# Swapping side chains on a minibinder for a cupin domain

The starting design is a 74-residue, four-helix minibinder, set against a cupin type-2 domain-containing protein from unclassified Planctomycetota. Every structure and binding outcome here is a computational prediction, not a measured result.

Target: MSQPNAKRPRVIDWMGGPSYRPLLEGEPATCGMRSGRGELATGEEIGEHSTGRHEEVLVVIDGTGQVHVEGHDPLTIRGGQEAYIPPQSTHNVRNTGEAPLRYIYVVAPVAAANEG

Starting binder: SLYERRKRKFRELRRKLRELVEKYPEGFAAIAELAEIAPLVELGFYVPEYVEDEEAKREFEEILEERDRVNRIR

The predicted pose of the binder on its target:
């Protein structure tokens, strides 16, 4: 008998629900990877946070925004693009456009984080 | 500027969260790393699931409500 959160192949529907929601929640459902759907209205931002011992990609579905990474110039993102954010990066995502900014985030642990 | 005020407010909320985790270390033990790195809105889904202490959850909800207000500043 399999359990709902066991590590097994699955399809996750990301349509519907709140504008920001986790899709893959990490262990025990995965080996540490998290993912979710983000949606920011015009002028909204996710808020400053860090990748820590993880690395992150933002896969932009549509809209226009910026990723602000401490120590770097802002990165402009739009639909059809993917932004990479390395470990130990304090960053923020802002909607700078006139339409909702919609994206999928994927965050994966790095080897240093796993080794302690 | 408006962006700088919001940035300072988000940093303040992050600090409040760190203080909250230090106040209830057993309550946040299962998600301590997430509490350090994940955005507050994402933690809104994890805290109710993994934090059992009712006072800790209530204090976190206050932080999350303030985060939502900061996002509405235009």

Binder helices 1 and 4 meet the target's acidic stretch from E44 to E48. Helix 2 and the following loop lie against target R34, H49 and H54, while helix 3 covers target P18 to E25.

Each round makes one or more swaps in the incumbent, the best design so far.

## Round 1: F10Y and A38S

Binder F10 rests on target E45 and G47, and loop residue A38 grazes target R34 and H49. The pair is predicted to make a far looser binder than the incumbent. The model cannot place the variant reliably, and neither swap can be singled out.

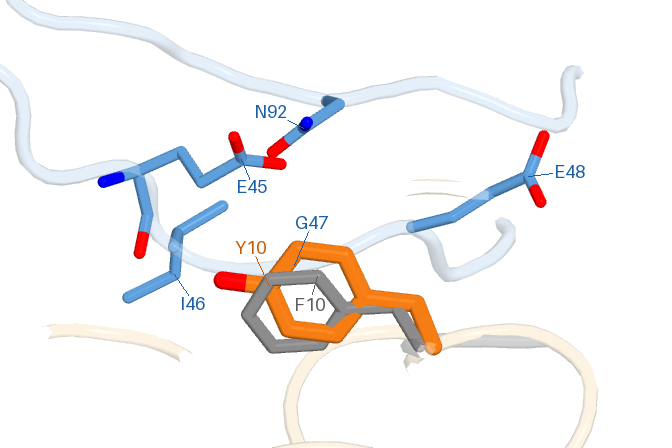
F10Y laid onto the earlier pose, with the old side chain gray, the new one orange and target E45 to E48 and N92 blue. Dashes in these pictures mark polar contacts in a single prediction; the text follows the consensus of the predictions, so the two can differ.

## Round 2: L17V and D53N

Neither binder L17, in helix 1, nor loop residue D53 keeps in touch with the target. Prediction places the pair far below the incumbent, with no dependable pose. Contacts do not explain this; valine's poorer fit to helices might disturb the binder's fold.

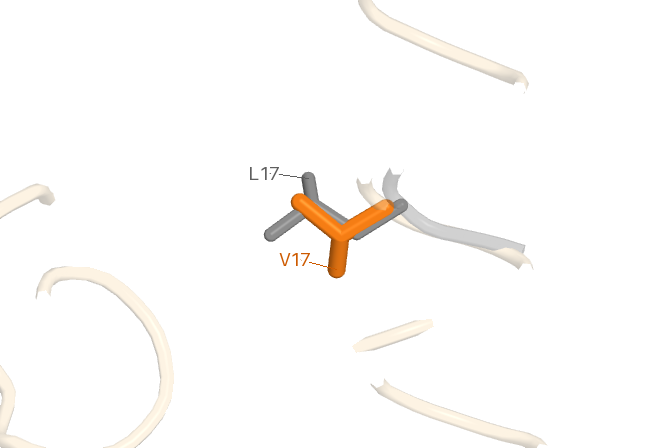
L17V laid onto the earlier pose, with no target residue near enough to draw.

## Round 3: Y46L

Binder Y46, in helix 3, lies against target P22 and E25. With leucine there, predicted binding holds. L46 only brushes E25, and contacts with target H54, Y105 and R21 lapse, so the ring seems dispensable here. The incumbent stays.

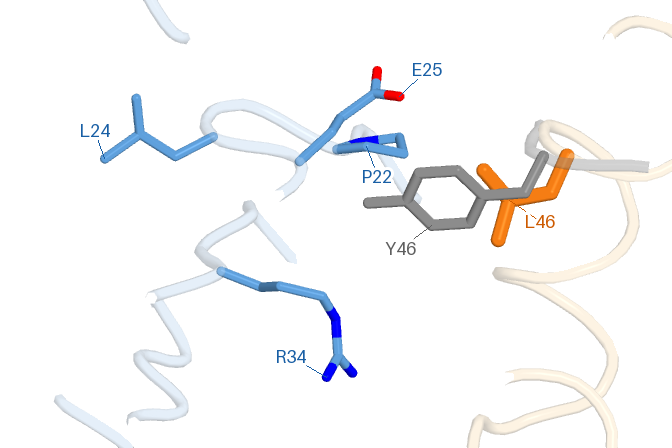
Y46L beside target P22, L24, E25 and R34.

## Round 4: P39K and F45P

Binder loop residue P39 sits against target I46 and H49, and F45 spans target P18, Y20, R21 and P22. These swaps are expected to loosen binding greatly. No reliable pose emerges. Proline removes a broad aromatic surface and may distort helix 3, though the lysine could contribute too.

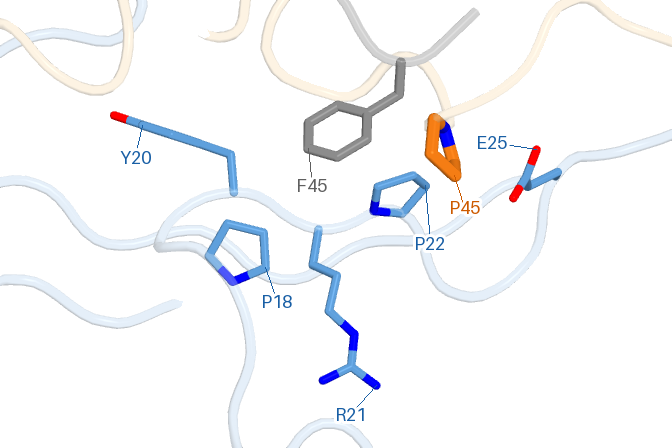
F45P beside target P18, Y20, R21, P22 and E25.

## Round 5: L34F and E42S

Binder L34 leans on target R34, while E42 forms a salt bridge with that arginine and touches target Y20 and Y105. The model puts the pair far below the incumbent and finds no convincing placement. Serine cannot keep the charge pair, and phenylalanine may crowd the site; either could be responsible.

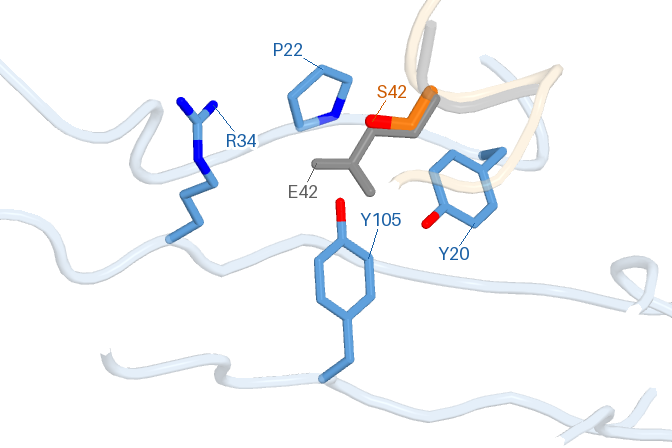
E42S beside target Y20, P22, R34 and Y105.

## Round 6: E33D and E49D

Binder E33 touches target H54, and E49 sits near the like-charged target E25. With both shortened, predicted binding worsens. Neither aspartate holds a target contact, and binder F45 loses target P18. Shorter reach or aspartate's weaker helix preference may be the cost.

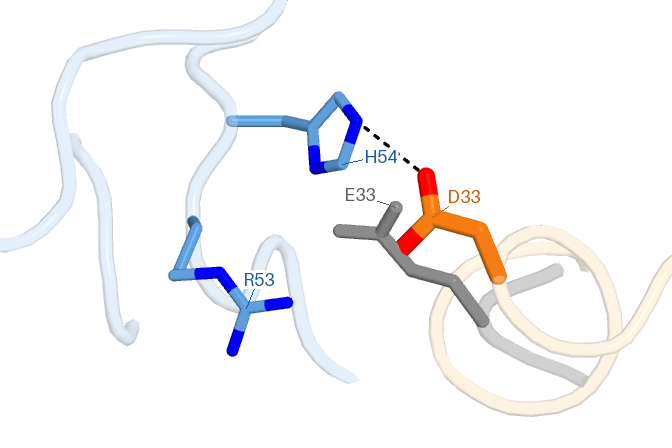
E33D beside target R53 and H54.

## Round 7: Y46F and N71K

Binder Y46 touches target P22 and E25; N71, in helix 4, touches target E44 and hydrogen-bonds to the E45 backbone. As modelled, the pair makes the binder neither tighter nor looser. F46 keeps only E25 and K71 only E44, suggesting that the lost contacts are expendable. Neither swap is kept.

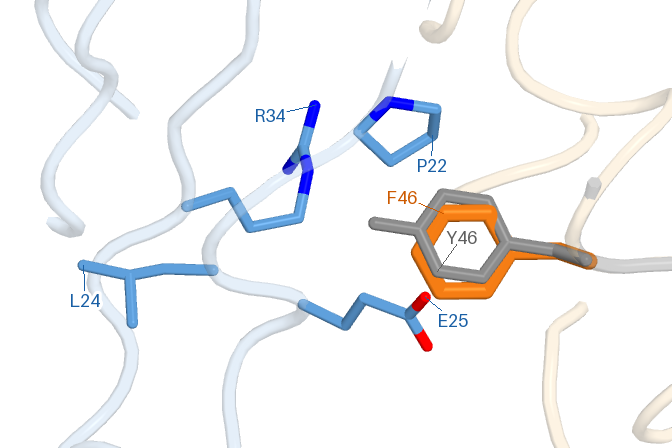
Y46F beside target P22, L24, E25 and R34.

## Round 8: N71K

Binder N71, with its hold on target E44 and E45, now changes alone. The prediction is level with the incumbent. K71 stays against E44 without the backbone hydrogen bond, so extra positive charge here apparently brings no net gain.

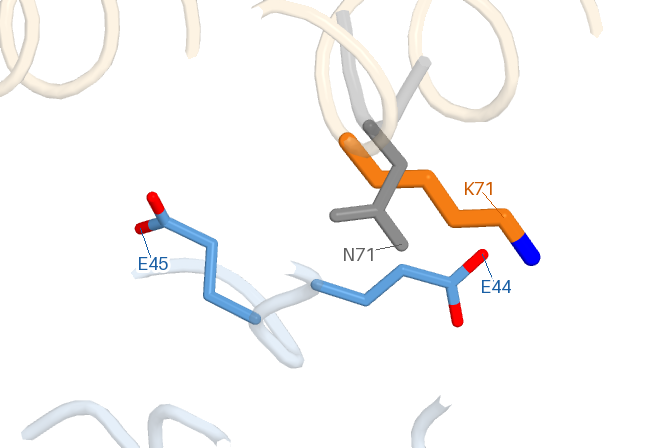
N71K beside target E44 and E45.

## Round 9: F10Y and E49N

Binder F10 covers target E45 and G47, and E49 faces target E25. Under these swaps, modelled binding holds and the incumbent stays. Y10 adds a hydrogen bond to E45 and reaches target E48, while N49 loses touch. Hydrogen bonds to the target's G43 and S50 backbones disappear, perhaps offsetting the gains. Tyrosine's acceptability here casts suspicion on A38S in round 1.

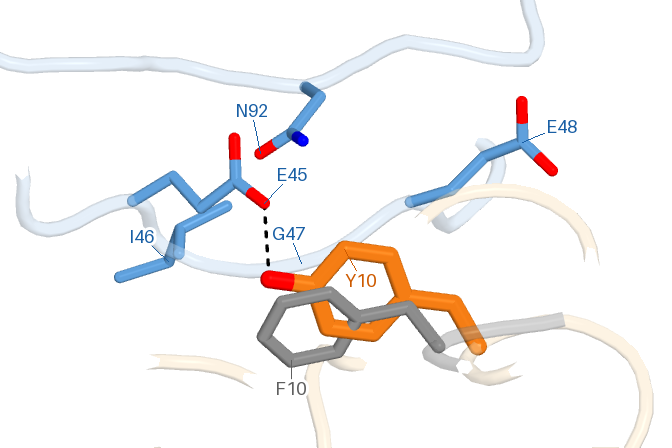
F10Y beside target E45, I46, G47, E48 and N92.

## Round 10: F10E

The binder's F10 ring, over target E45 and G47, gives way to glutamate. This is predicted to make a much looser binder, and the model settles on no pose. The swap removes a flat packing surface and puts negative charge near target E45 and E48, a plausible reason why tyrosine is tolerated and glutamate is not.

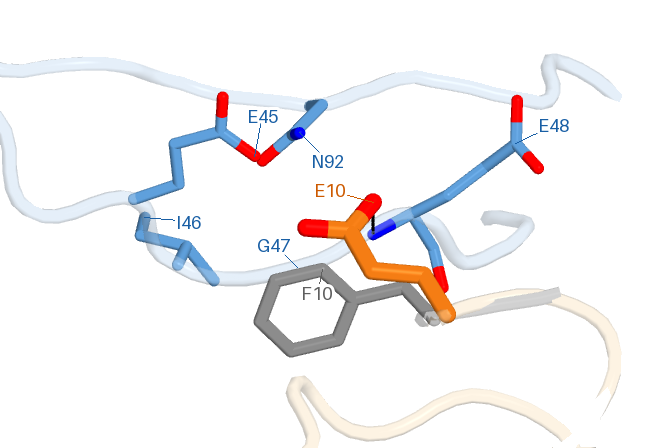
F10E beside target E45, I46, G47, E48 and N92.

## Round 11: E49A

Binder E49, close to target E25, is trimmed to alanine. The model places this level with the incumbent, which stays. A49 makes no lasting contact, and binder I37 loses its backbone bond to target S50. Relieving the like-charge pairing seems insufficient by itself.

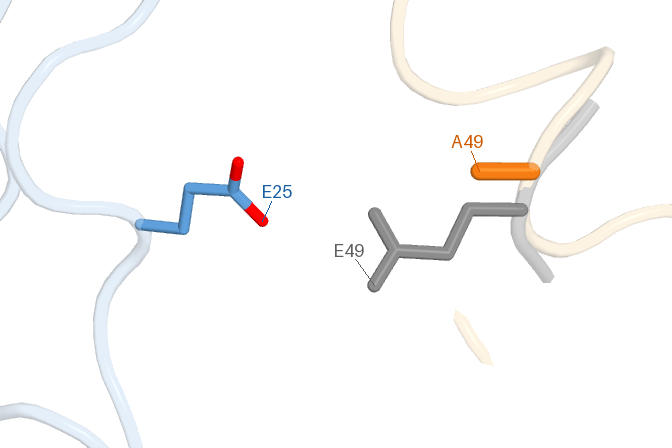
E49A beside target E25.

## Round 12: R14Y and F45M

Binder R14 skims target E48 and H49, while F45 covers target P18 and Y20 to P22. With these swaps, predicted binding worsens. Y14 settles against target G47 to H49, and M45 trades P18 for target Y105. Binder V41 and E42 lose target I46 and Y20, respectively. Flexible methionine may support this patch less well than a ring, but its effect is not isolated.

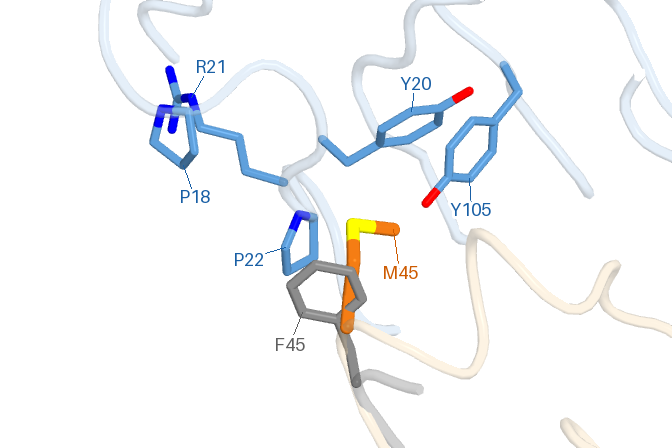
F45M beside target P18, Y20, R21, P22 and Y105.

## Round 13: R11L

Binder R11, in helix 1, lies along target E48 and forms salt bridges with E48 and E70. Leucine is expected to make a tighter binder, which becomes the incumbent. L11 still rests on E48, and binder Y3 gains a hydrogen bond to that glutamate, although backbone bonds to target S50 and T42 are lost. Leucine may pack compactly while leaving the carboxylate free for Y3.

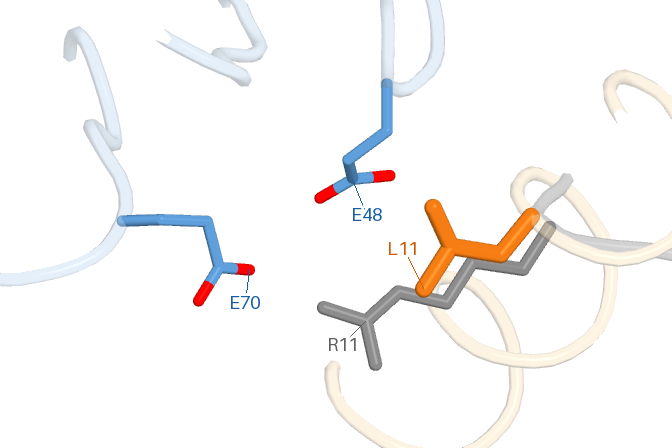
R11L beside target E48 and E70.

## Round 14: R6K and E49Q

Binder R6 hydrogen-bonds to the target's G43 backbone and pairs with E45; binder E49 remains near target E25. Prediction places the variant above the incumbent, and both swaps carry forward. K6 makes only glancing contact, and Q49 none that persists. Less repulsion may help, but E49A brought no gain, so the contacts leave this result largely unexplained.

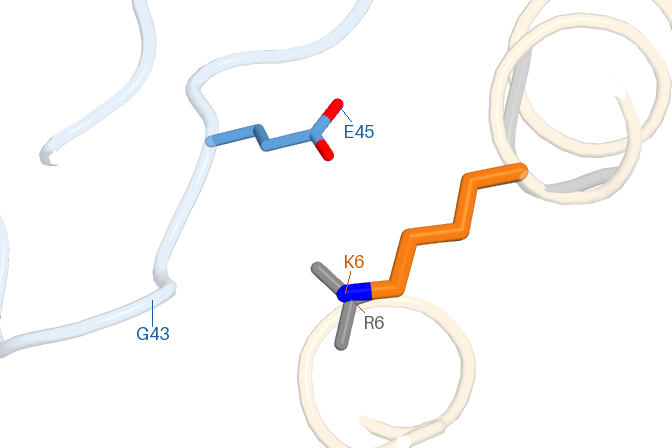
R6K beside target G43 and E45.

## Round 15: L11R and G27E

Binder L11 rests on target E48, and loop residue G27 has no regular target partner. With these swaps, computed binding worsens. R11 restores the E48 salt bridge, while E27 stays clear of the interface. The reversal agrees with round 13, though replacing a flexible glycine may also strain the loop.

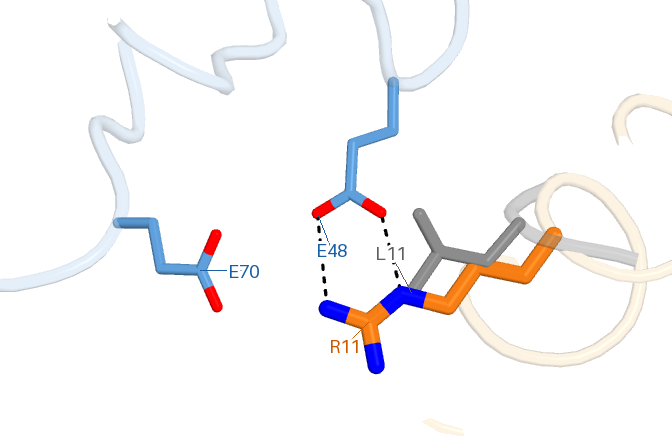
L11R beside target E48 and E70.

## Round 16: G27E and Y46F

Binder G27 lies off the interface, and Y46 touches target P22 and E25. The pair is predicted to make a looser binder than the incumbent. F46 retains only E25, and E27 again finds no partner. Since Y46F was tolerated in round 7, suspicion falls on an indirect effect of G27E.

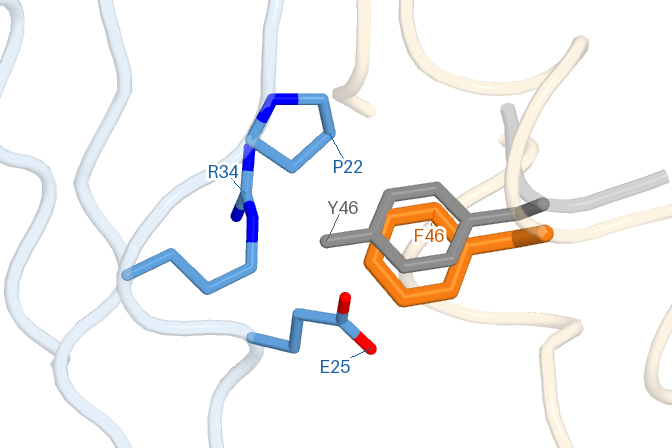
Y46F beside target P22, E25 and R34.

## Round 17: P39N and P48A

Binder P39 lies against target I46 and H49, while P48, in helix 3, has no sustained target contact. The model places this pair above the incumbent, and it takes over. N39 keeps both neighbors and adds packing and a hydrogen bond with target Y20. Binder V41 regains target I46 and R67 pairs with target E44, though E42 loses a hydrogen bond to target Y105. The new amide may anchor the loop, and alanine may steady the helix; their shares are unknown.

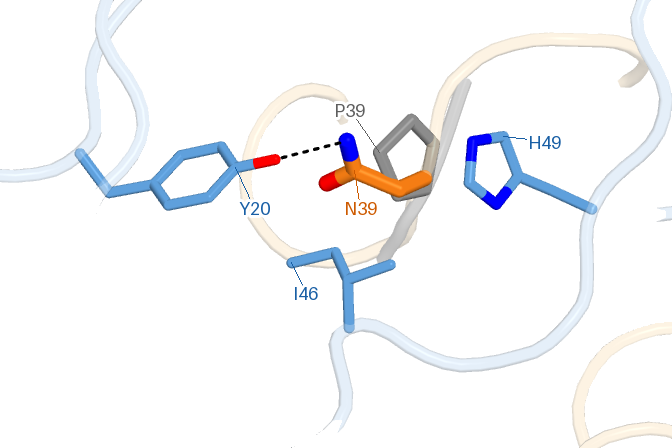
P39N beside target Y20, I46 and H49.

## Round 18: Y46F

Binder Y46, against target P22 and E25, sheds its hydroxyl with no accompanying swap. Predicted binding holds, and tyrosine stays. F46 touches only E25. The hydroxyl seems unimportant, strengthening the case against G27E in round 16.

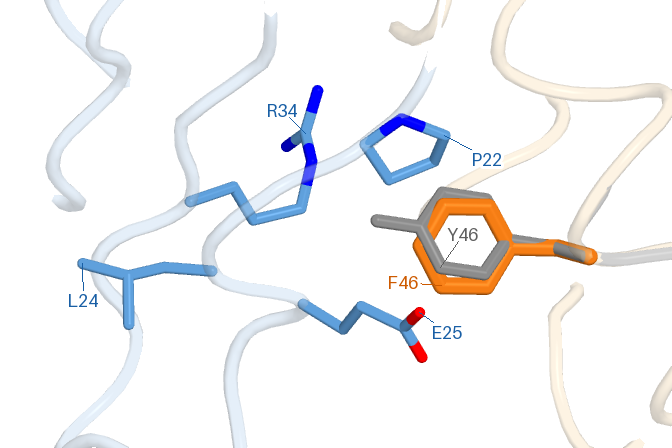
Y46F beside target P22, L24, E25 and R34.

## Round 19: L11R

Binder L11, against target E48, returns to arginine on its own. As modelled, this makes the binder far looser. R11 bridges to target E48 and E70, but binder Y3 loses its E48 hydrogen bond and its contact with target E45. This mirrors round 13 and suggests that arginine competes with Y3, at a cost its salt bridges do not repay.

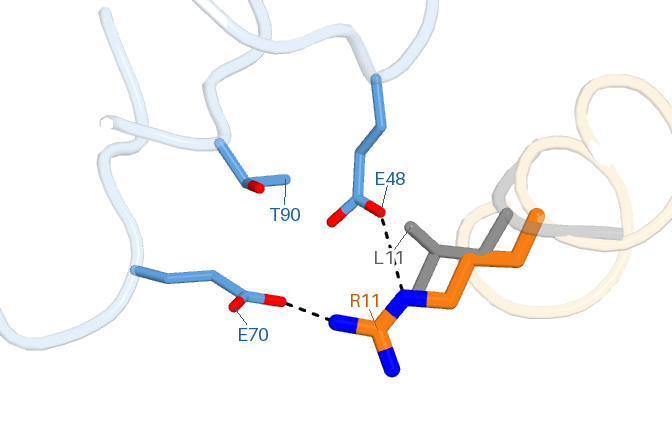
L11R beside target E48, E70 and T90.

## The final design

The best design is the round 17 variant, carrying R6K, R11L, P39N, P48A and E49Q. It is predicted to bind far better than the start, with a confidently modelled interface.

Final binder: SLYERKKRKFLELRRKLRELVEKYPEGFAAIAELAEIANLVELGFYVAQYVEDEEAKREFEEILEERDRVNRIR

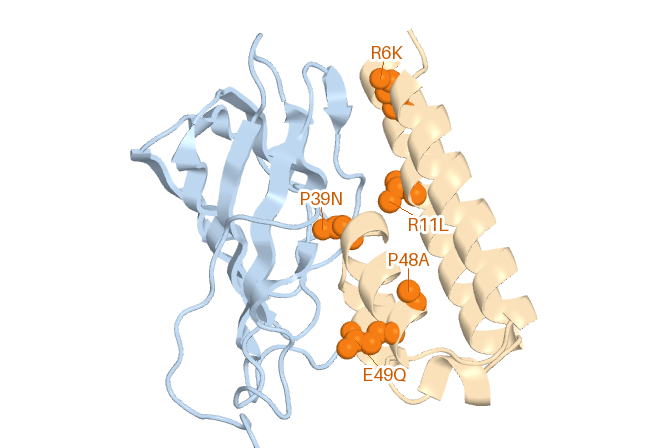
The final complex, with the target pale blue, the binder pale orange and the changed side chains as orange spheres.

## What this target wants

Along the target's acidic stretch, the predictions favor an aromatic ring at binder position 10 and leucine at 11, with binder Y3 hydrogen-bonded to target E48. Positive charge is accommodated nearby: binder K7 pairs with target E70, and R67 pairs with target E44 while bonding to the E45 and I46 backbone.

Around target Y20, the favored design has a small amide at binder position 39, hydrophobic V41 and the broad ring of F45. Binder L34 and acidic E42 meet target R34, and I37 touches target H54. Support for positions 34, 39, 42 and 45 comes from paired swaps and is less certain. Binder positions 46, 49 and 71 tolerate several side chains.

The predictions most clearly disfavor glutamate at binder position 10 and arginine at 11. They also caution against proline at 45 and against treating noncontacting positions such as G27, L17 and D53 as free to change. An added salt bridge can leave predicted binding weaker, so each swap is best judged alongside what its neighbors gain or lose.